User: The surface in question is mostly helical, with a short loop at one edge and a mix of greasy, polar and charged side chains. It belongs to a DUF2513 domain-containing protein from Pseudomonas, and the binder covering it is an antibody Fv.
Target: MRRDNELIFRVLSCIESGLDPLGSSYSEILQQLEHDYGVSGDCERVGDLQKSLEYQLEVLEDAAFVKKYSAHYDSPDKIFYRLMWSGHEYLDDKRKSCA
Starting VH and VL: VH: QVQLQESGPGLVKPSETLSLTCTVSGGSIIEGNHYSGWIRQPPGKGLEWIGSIDENGTTYYNPSLKSRVTISVDTSKNQFSLKMNSMTAADTAVYYCARGKISYISLSRPGKDGHLVYWGQGTLVTVSS VL: QSALTQPPSVSGAPGQRVAISCTGSSAKIGASNYVHWYQQLPRTAPKLLIYGSSRRVSGVPDRFSGSQSGTSASLVITGLQPEDEADYFCQSYDSSLGVWVFGTGTKVTVL

Predicted complex (target, then binder):
Amino acid sequence: MRRDNELIFRVLSCIESGLDPLGSSYSEILQQLEHDYGVSGDCERVGDLQKSLEYQLEVLEDAAFVKKYSAHYDSPDKIFYRLMWSGHEYLDDKRKSCA
Amino acid sequence: QVQLQESGPGLVKPSETLSLTCTVSGGSIIEGNHYSGWIRQPPGKGLEWIGSIDENGTTYYNPSLKSRVTISVDTSKNQFSLKMNSMTAADTAVYYCARGKISYISLSRPGKDGHLVYWGQGTLVTVSS
Amino acid sequence: QSALTQPPSVSGAPGQRVAISCTGSSAKIGASNYVHWYQQLPRTAPKLLIYGSSRRVSGVPDRFSGSQSGTSASLVITGLQPEDEADYFCQSYDSSLGVWVFGTGTKVTVL
Repeated sequence: MRRDNELIFRVLSCIESGLDPLGSSYSEILQQLEHDYGVSGDCERVGDLQKSLEYQLEVLEDAAFVKKYSAHYDSPDKIFYRLMWSGHEYLDDKRKSCA
Repeated sequence: QVQLQESGPGLVKPSETLSLTCTVSGGSIIEGNHYSGWIRQPPGKGLEWIGSIDENGTTYYNPSLKSRVTISVDTSKNQFSLKMNSMTAADTAVYYCARGKISYISLSRPGKDGHLVYWGQGTLVTVSS
Repeated sequence: QSALTQPPSVSGAPGQRVAISCTGSSAKIGASNYVHWYQQLPRTAPKLLIYGSSRRVSGVPDRFSGSQSGTSASLVITGLQPEDEADYFCQSYDSSLGVWVFGTGTKVTVL
């Protein structure tokens, strides 16, 4: 798999807009992307989206764009991603480019 | 915790200018990713967005009100303000100040989607001769 | 400027399910927009309930849920409680005009 700049932008924007101090949960991010990509209710397409999302989140965490918070026996509702400084700078830069 | 408080006159004469101020405490008015805005609600009716101002000072106005509305910021006082000219009886409403967070949807379609997180208590403005 | 369309009222008995629709043009509700929901108790300011079409504000009971499909959004209240009696407004960003628009409002009555 490769980095997906559109998916990364949507993921980071979702986390930035969140009102929870820990950021956004995996479940919230996935649900918003299902809406954005129009795949709700299509199990195969949702599965493909999940695989891509999980890859992007791993790359973003490794690059310190996001920080992951989770319990030992994780569920999607208990895994949170908070935006770090580099993630904020990425979004700010992309917004300037779109202006 | 962020709090908003409206201040200004509760009674305005027809044709006069309404001037309202919103004081923000517990947070900075120039905080990135936030909008400051004004919403009104005529008695027994729905909400109408008047306008907003972003962290860069860019203003956005309801087209139906744009000709008579000005929104401004005073960063030294952590306040934002509404001026609305040529008031009529139809402008009688509860006026709310609010602050919201920005949400961008995609790289290819820049837009400032926002949701209003913090609201003032509202101030009733009556326009009466 | 046109508002988003909501039913004027819905009602249900305690414990029942009610749904509030919010509809508009594709410029107001579509792939480029999220729908946000506000609860307004009598003589109080609106309070953000749902944002990003389906995300609950911390402290909002999970009996409140939001969704969006096509040019429509929905707020659903399951297990209706007396304290849910309020006015509910949807809101979006009209991407064609660059403005925020509110729905016409829905009064929820608990029987």
Residues are numbered straight along each chain. What does the starting binder do there?

Reply: In the model, VH reaches the target's N5, E6, F9 and R10 with CDR-H3, while VL covers C14, E28, Q32 and H35, largely through CDR-L1 and CDR-L2. Everything here, contacts and binding effects alike, is computed; none of it has been measured in a laboratory.

User: Take VH H115M, in CDR-H3. What happens to binding of the target when the binder carries it?

Reply: Binding is predicted to improve by a large margin, so M115 is carried forward. H115 only brushes the target's S17 and L19, whereas M115 lies firmly against L19. A flexible, greasy side chain probably suits leucine better than histidine does. The gain comes despite two lost hydrogen bonds, from VH N33 to E16 and from VH K101 to the backbone of G18.

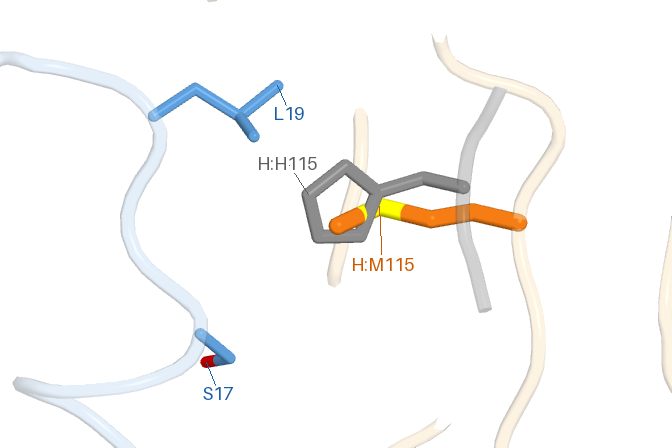
Close-up of VH H115M, old side chain gray and new one orange, with the target's S17 and L19 in blue. Each close-up shows one of several predicted models, with close polar atoms joined by dashes; the text follows the consensus of the predictions, so the two can differ.

User: Characterise the effect of VH L107G, also in CDR-H3.

Reply: Unfavourable: predicted binding suffers badly, and the incumbent stays. L107 packs against the target's N5, F9 and K94, and its backbone hydrogen-bonds to E6. The mutant has no reliable modelled pose, so its contacts can't be read. Glycine has no side chain to fill that space, which is a likely reason for the loss.

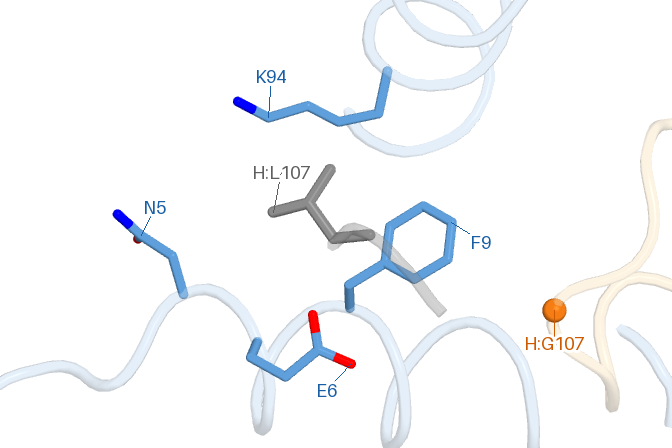
Close-up of VH L107G, the mutant laid onto the earlier pose, with the target's N5, E6, F9 and K94.

User: Had the incumbent carried VH I105L, two positions earlier in the loop, would it hold the target more firmly?

Reply: No, less firmly, by prediction, so I105 stays. I105 makes only light contact with the target's F9 and R10, while L105 packs on S17. Around it, VH S106 loses its hydrogen bonds to E6 and R10, and VH L107 no longer packs on N5. The differently branched side chain may disturb its neighbours more than its own new contact repays.

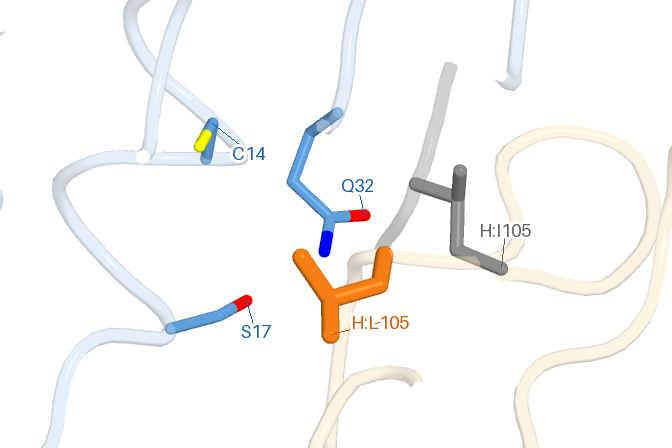
Close-up of VH I105L, the old binder laid onto the new pose, with the target's C14, S17 and Q32.

User: Is binding better after VH R109S, or not? It removes a positive charge from CDR-H3.

Reply: Not better; it is predicted to be worse, and the incumbent keeps R109. Neither side chain holds a steady contact with the target. The mutant gains hydrogen bonds from VH N33 to E16 and R95 and from VH K101 to the backbone of G18, but loses those from VH S106 to R10 and from the S108 backbone to E6. That mixed exchange doesn't clearly explain the result.

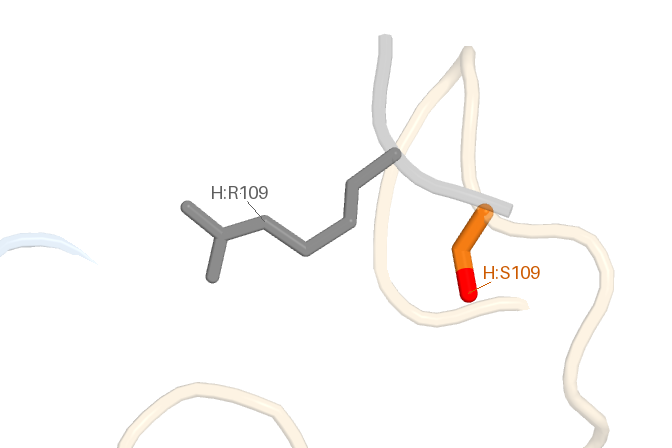
Close-up of VH R109S, with no target residue close enough to be drawn.

User: What happens to binding when position 107 of VH takes a polar side chain, L107N?

Reply: Binding probably deteriorates sharply, and L107 remains. The leucine's packing on the target's N5, F9 and K94 is again what is at stake, and again the model settles on no trustworthy pose. Asparagine is polar and probably a poor substitute for a greasy side chain beside F9.

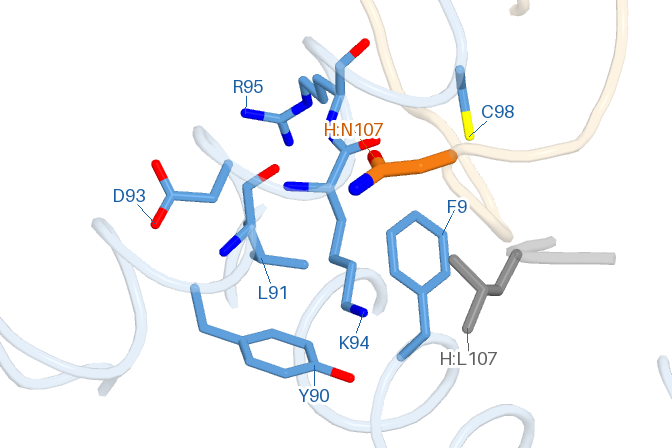
Close-up of VH L107N, the mutant laid onto the earlier pose, with the target's F9, Y90, L91, D93, K94, R95 and C98.

User: Moving to the light chain, characterise the effect of VL S54D, in CDR-L2.

Reply: Unfavourable, with a large predicted loss; S54 stays in the incumbent. S54 merely grazes the target's Q31. The pose with D54 is too uncertain to give contacts. The swap adds a negative charge with no positive target partner evident at this spot, which may be why it fares poorly.

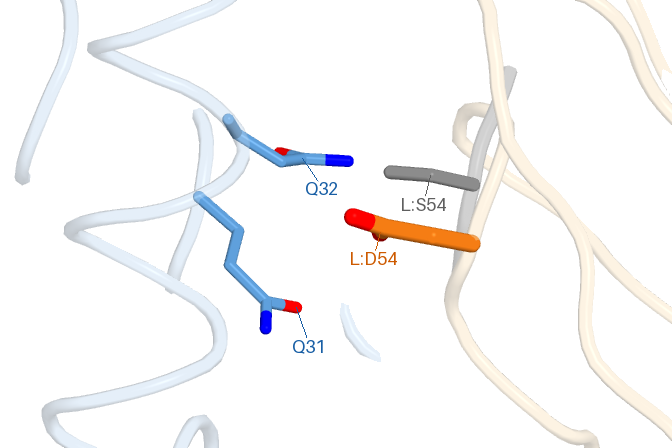
Close-up of VL S54D, with the target's Q31 and Q32.

User: Next door in CDR-L2, had the incumbent carried VL R55Y, would it grip the target more firmly?

Reply: No, far less firmly, by prediction, so R55 is kept. The arginine forms a salt bridge with the target's E28, hydrogen-bonds to S17, S24 and the backbone of C14, and packs on C14. Tyrosine has no positive charge to answer E28, the likeliest cost. No dependable pose emerges for the mutant.

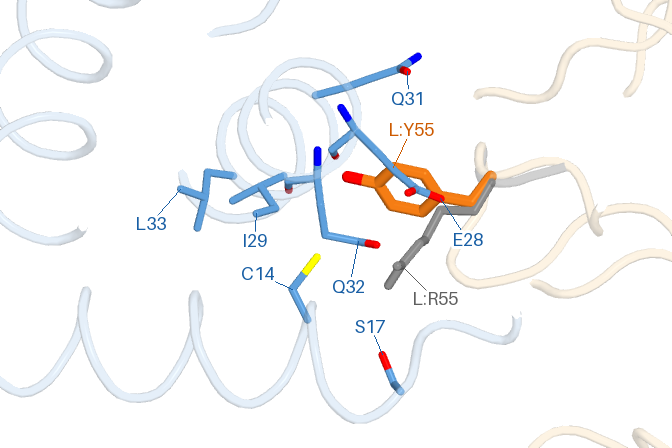
Close-up of VL R55Y, the mutant laid onto the earlier pose, with the target's C14, S17, E28, I29, Q31, Q32 and L33.

User: Is binding better after VH S106G, in the middle of CDR-H3, or not?

Reply: Not better: worse, the prediction says, and S106 stays. The serine hydrogen-bonds to the target's E6 and R10. G106 only skims E6, F9 and R10. Without a hydroxyl, glycine cannot make those side-chain bonds, which probably accounts for the loss.

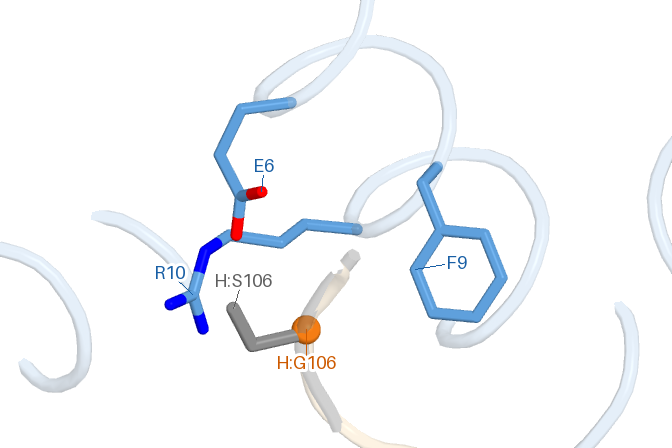
Close-up of VH S106G, with the target's E6, F9 and R10.

User: And with a longer polar side chain there, VH S106Q, what happens to binding?

Reply: It probably deteriorates, and the incumbent is unchanged. Q106 keeps the hydrogen bond to the target's R10 but not the one to E6. VH P110 gains packing on C98, evidently too little to compensate. Glutamine's extra length may not suit a spot where serine reaches both partners.

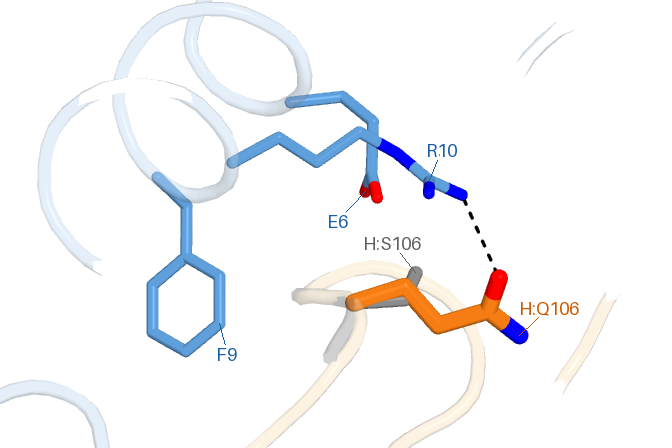
Close-up of VH S106Q, with the target's E6, F9 and R10.

User: Characterise the effect of VL N33T, in CDR-L1.

Reply: Neutral: predicted binding is about the same, so the swap isn't carried forward. Both N33 and T33 barely reach the target's H35. With so little contact before or after, a change between two modest polar side chains probably has little to act on.

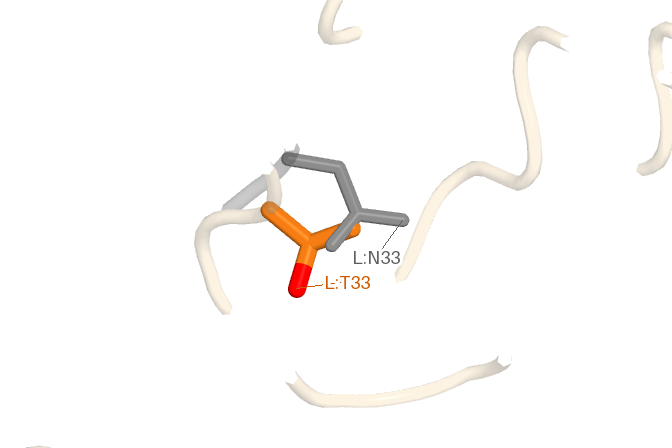
Close-up of VL N33T, with no target residue close enough to be drawn.

User: Had the incumbent carried VH L107H, would the binder hold on more firmly?

Reply: No, much less firmly, by prediction; L107 stays. The leucine sits against the target's N5, F9 and K94, with its backbone bonded to E6, and no confident arrangement replaces this. Histidine has a ring, but it is more polar than leucine and probably suits this greasy contact less well.

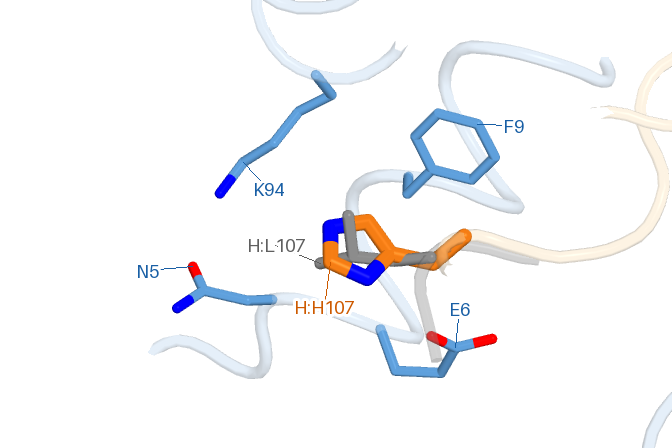
Close-up of VH L107H, with the target's N5, E6, F9 and K94.

User: Is binding better after VH V117L, near the end of CDR-H3, or not?

Reply: Not better. It is predicted to be far worse, and V117 remains. Both valine and leucine pack on the target's L19, so the direct contact survives. What goes is the hydrogen bond from the VH S108 backbone to E6, along with VL Y34's packing on D36. The bulkier side chain may push the binder slightly out of place.

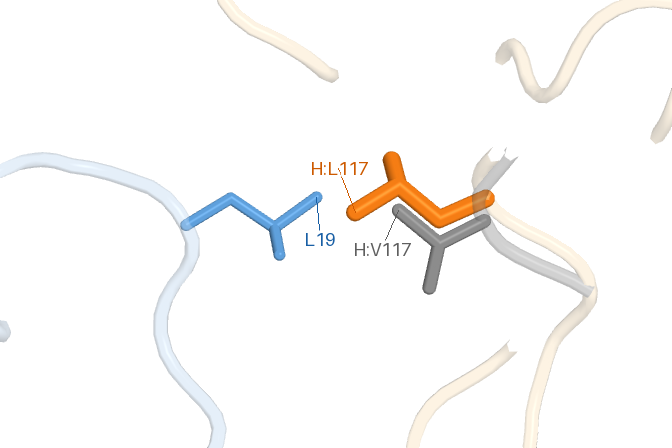
Close-up of VH V117L, with the target's L19.

User: VL V57A trims a side chain in CDR-L2. What happens to binding?

Reply: Binding probably deteriorates, and the incumbent keeps V57. Valine touches the target's L19 only lightly, and alanine has no steady contact at all. The smaller side chain probably gives up a little greasy contact, though so slight a touch explains the result only in part.

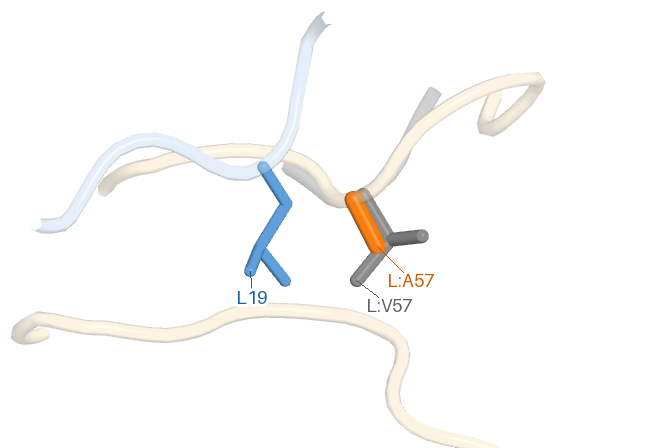
Close-up of VL V57A, with the target's L19.

User: Characterise the effect of VH L107F, which puts a large aromatic side chain at 107.

Reply: Unfavourable, with a large predicted loss, so L107 stays. F107 still packs on the target's F9 and K94 but gives up N5 and the backbone bond to E6. VH Y104 also stops packing on F9, and S106 and S108 lose their bonds to E6. New hydrogen bonds from VH N33 to E16, K101 to the G18 backbone and the I105 backbone to R10 don't make up for it. Phenylalanine is probably too bulky here.

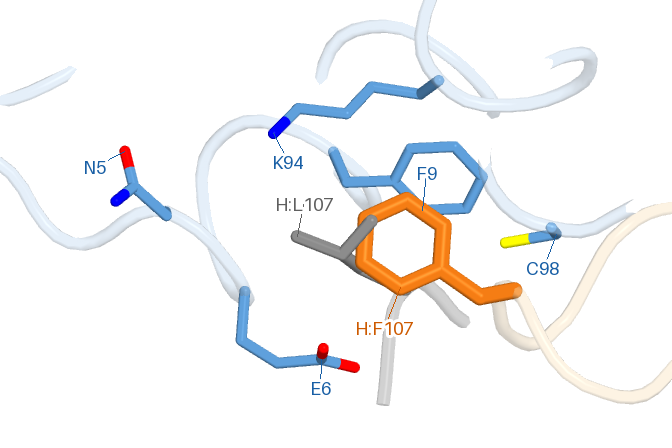
Close-up of VH L107F, with the target's N5, E6, F9, K94 and C98.

User: Had the incumbent carried VL S54V, would it hold the target more firmly?

Reply: Yes, far more firmly, by prediction, and V54 joins M115 in the incumbent. Where S54 grazed the target's Q31, V54 packs on Q31, Q32 and H35, and its backbone hydrogen-bonds to Q31. Nearby, VL S53 now packs on H35 and R55 on Q32, though R55 loses its bond to S17. Valine's greasy surface probably covers this patch better than serine does.

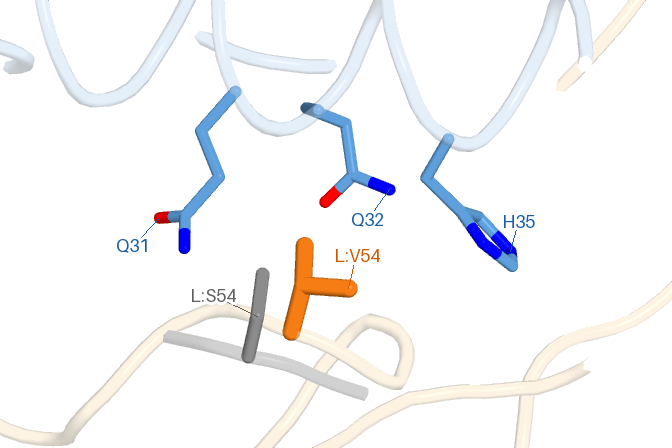
Close-up of VL S54V, with the target's Q31, Q32 and H35.

User: On that new incumbent, is binding better after VH S106N, or not?

Reply: Not better; worse, by prediction, and S106 stays. Its hydrogen bonds to the target's E6 and R10 shrink to faint contact. The VH Y104 backbone also loses its bond to S13, and the VL V54 backbone its bond to Q31. Asparagine is polar too, so polarity alone isn't enough; its larger size may be the problem.

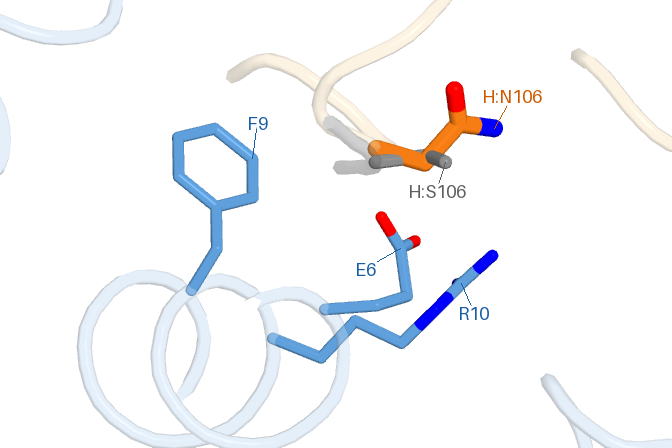
Close-up of VH S106N, with the target's E6, F9 and R10.

User: What happens to binding with VL S58N, in CDR-L2?

Reply: Binding probably stays level, so S58 is kept. Both side chains just graze the target's D20. Swapping one small, uncharged polar group for another probably changes little at such a marginal contact.

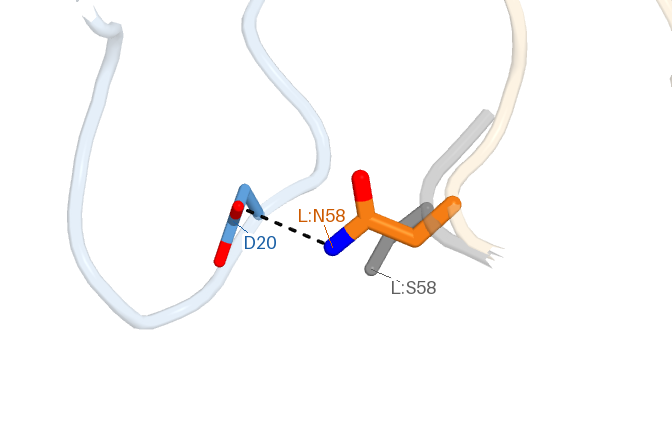
Close-up of VL S58N, with the target's D20.

User: Characterise the effect of VL R55Y now that V54 sits beside it.

Reply: Unfavourable again, with a large predicted loss, and the incumbent stands. R55 here keeps its salt bridge with the target's E28 and its hydrogen bonds to S24 and the C14 backbone, and packs on Q32. The mutant again lacks a credible pose. Loss of the positive charge remains the likeliest reason.

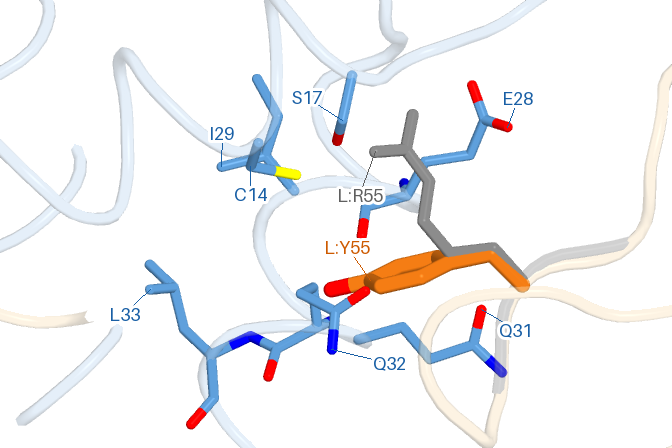
Close-up of VL R55Y, the mutant laid onto the earlier pose, with the target's C14, S17, E28, I29, Q31, Q32 and L33.

User: Which design is best overall, and what does its sequence look like?

Reply: The best is the starting binder with two swaps, VH H115M and VL S54V. It is predicted to bind far better than the start, and its modelled interface is confident.
Final VH and VL: VH: QVQLQESGPGLVKPSETLSLTCTVSGGSIIEGNHYSGWIRQPPGKGLEWIGSIDENGTTYYNPSLKSRVTISVDTSKNQFSLKMNSMTAADTAVYYCARGKISYISLSRPGKDGMLVYWGQGTLVTVSS VL: QSALTQPPSVSGAPGQRVAISCTGSSAKIGASNYVHWYQQLPRTAPKLLIYGSVRRVSGVPDRFSGSQSGTSASLVITGLQPEDEADYFCQSYDSSLGVWVFGTGTKVTVL

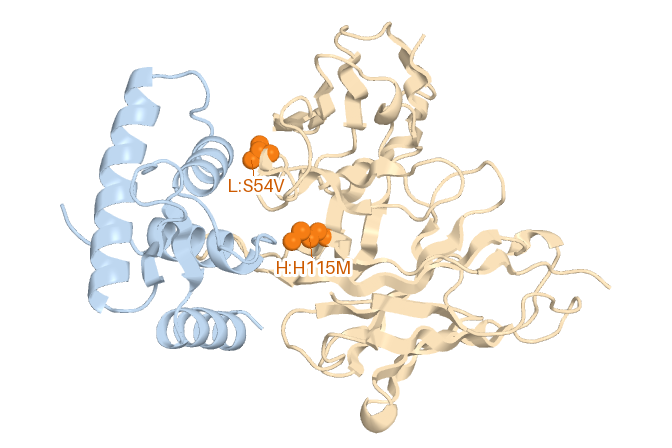
The whole final complex, target pale blue and binder pale orange, with the side chains that differ from the start as orange spheres.

User: What, then, does this target want from a binder?

Reply: The predictions favor a greasy, mid-sized side chain at VH 107, against the target's N5, F9 and K94. Leucine outdoes glycine, asparagine, histidine and phenylalanine there, so avoid polar, missing or oversized groups. VH 106 wants a small hydroxyl side chain facing E6 and R10; glycine, glutamine and asparagine all fall short.

Near L19, methionine at VH 115 is favored over histidine, and valine at VH 117 over the bulkier leucine. Valine at VL 57 also beats alanine, though its contact is slight.

On the light chain, VL 55 wants a positive charge for E28; tyrosine fails there with either neighbour at 54. VL 54 wants a compact greasy side chain over Q31, Q32 and H35, not an acid. VL 33 and 58, at the margin, tolerate the single polar swap tried at each.

Keep isoleucine at VH 105 and arginine at VH 109 as well, though the contacts leave the case for R109 unexplained. VL Y34 and Y51 also make modelled contacts, with D36 and L19 among others, but no swap tests them.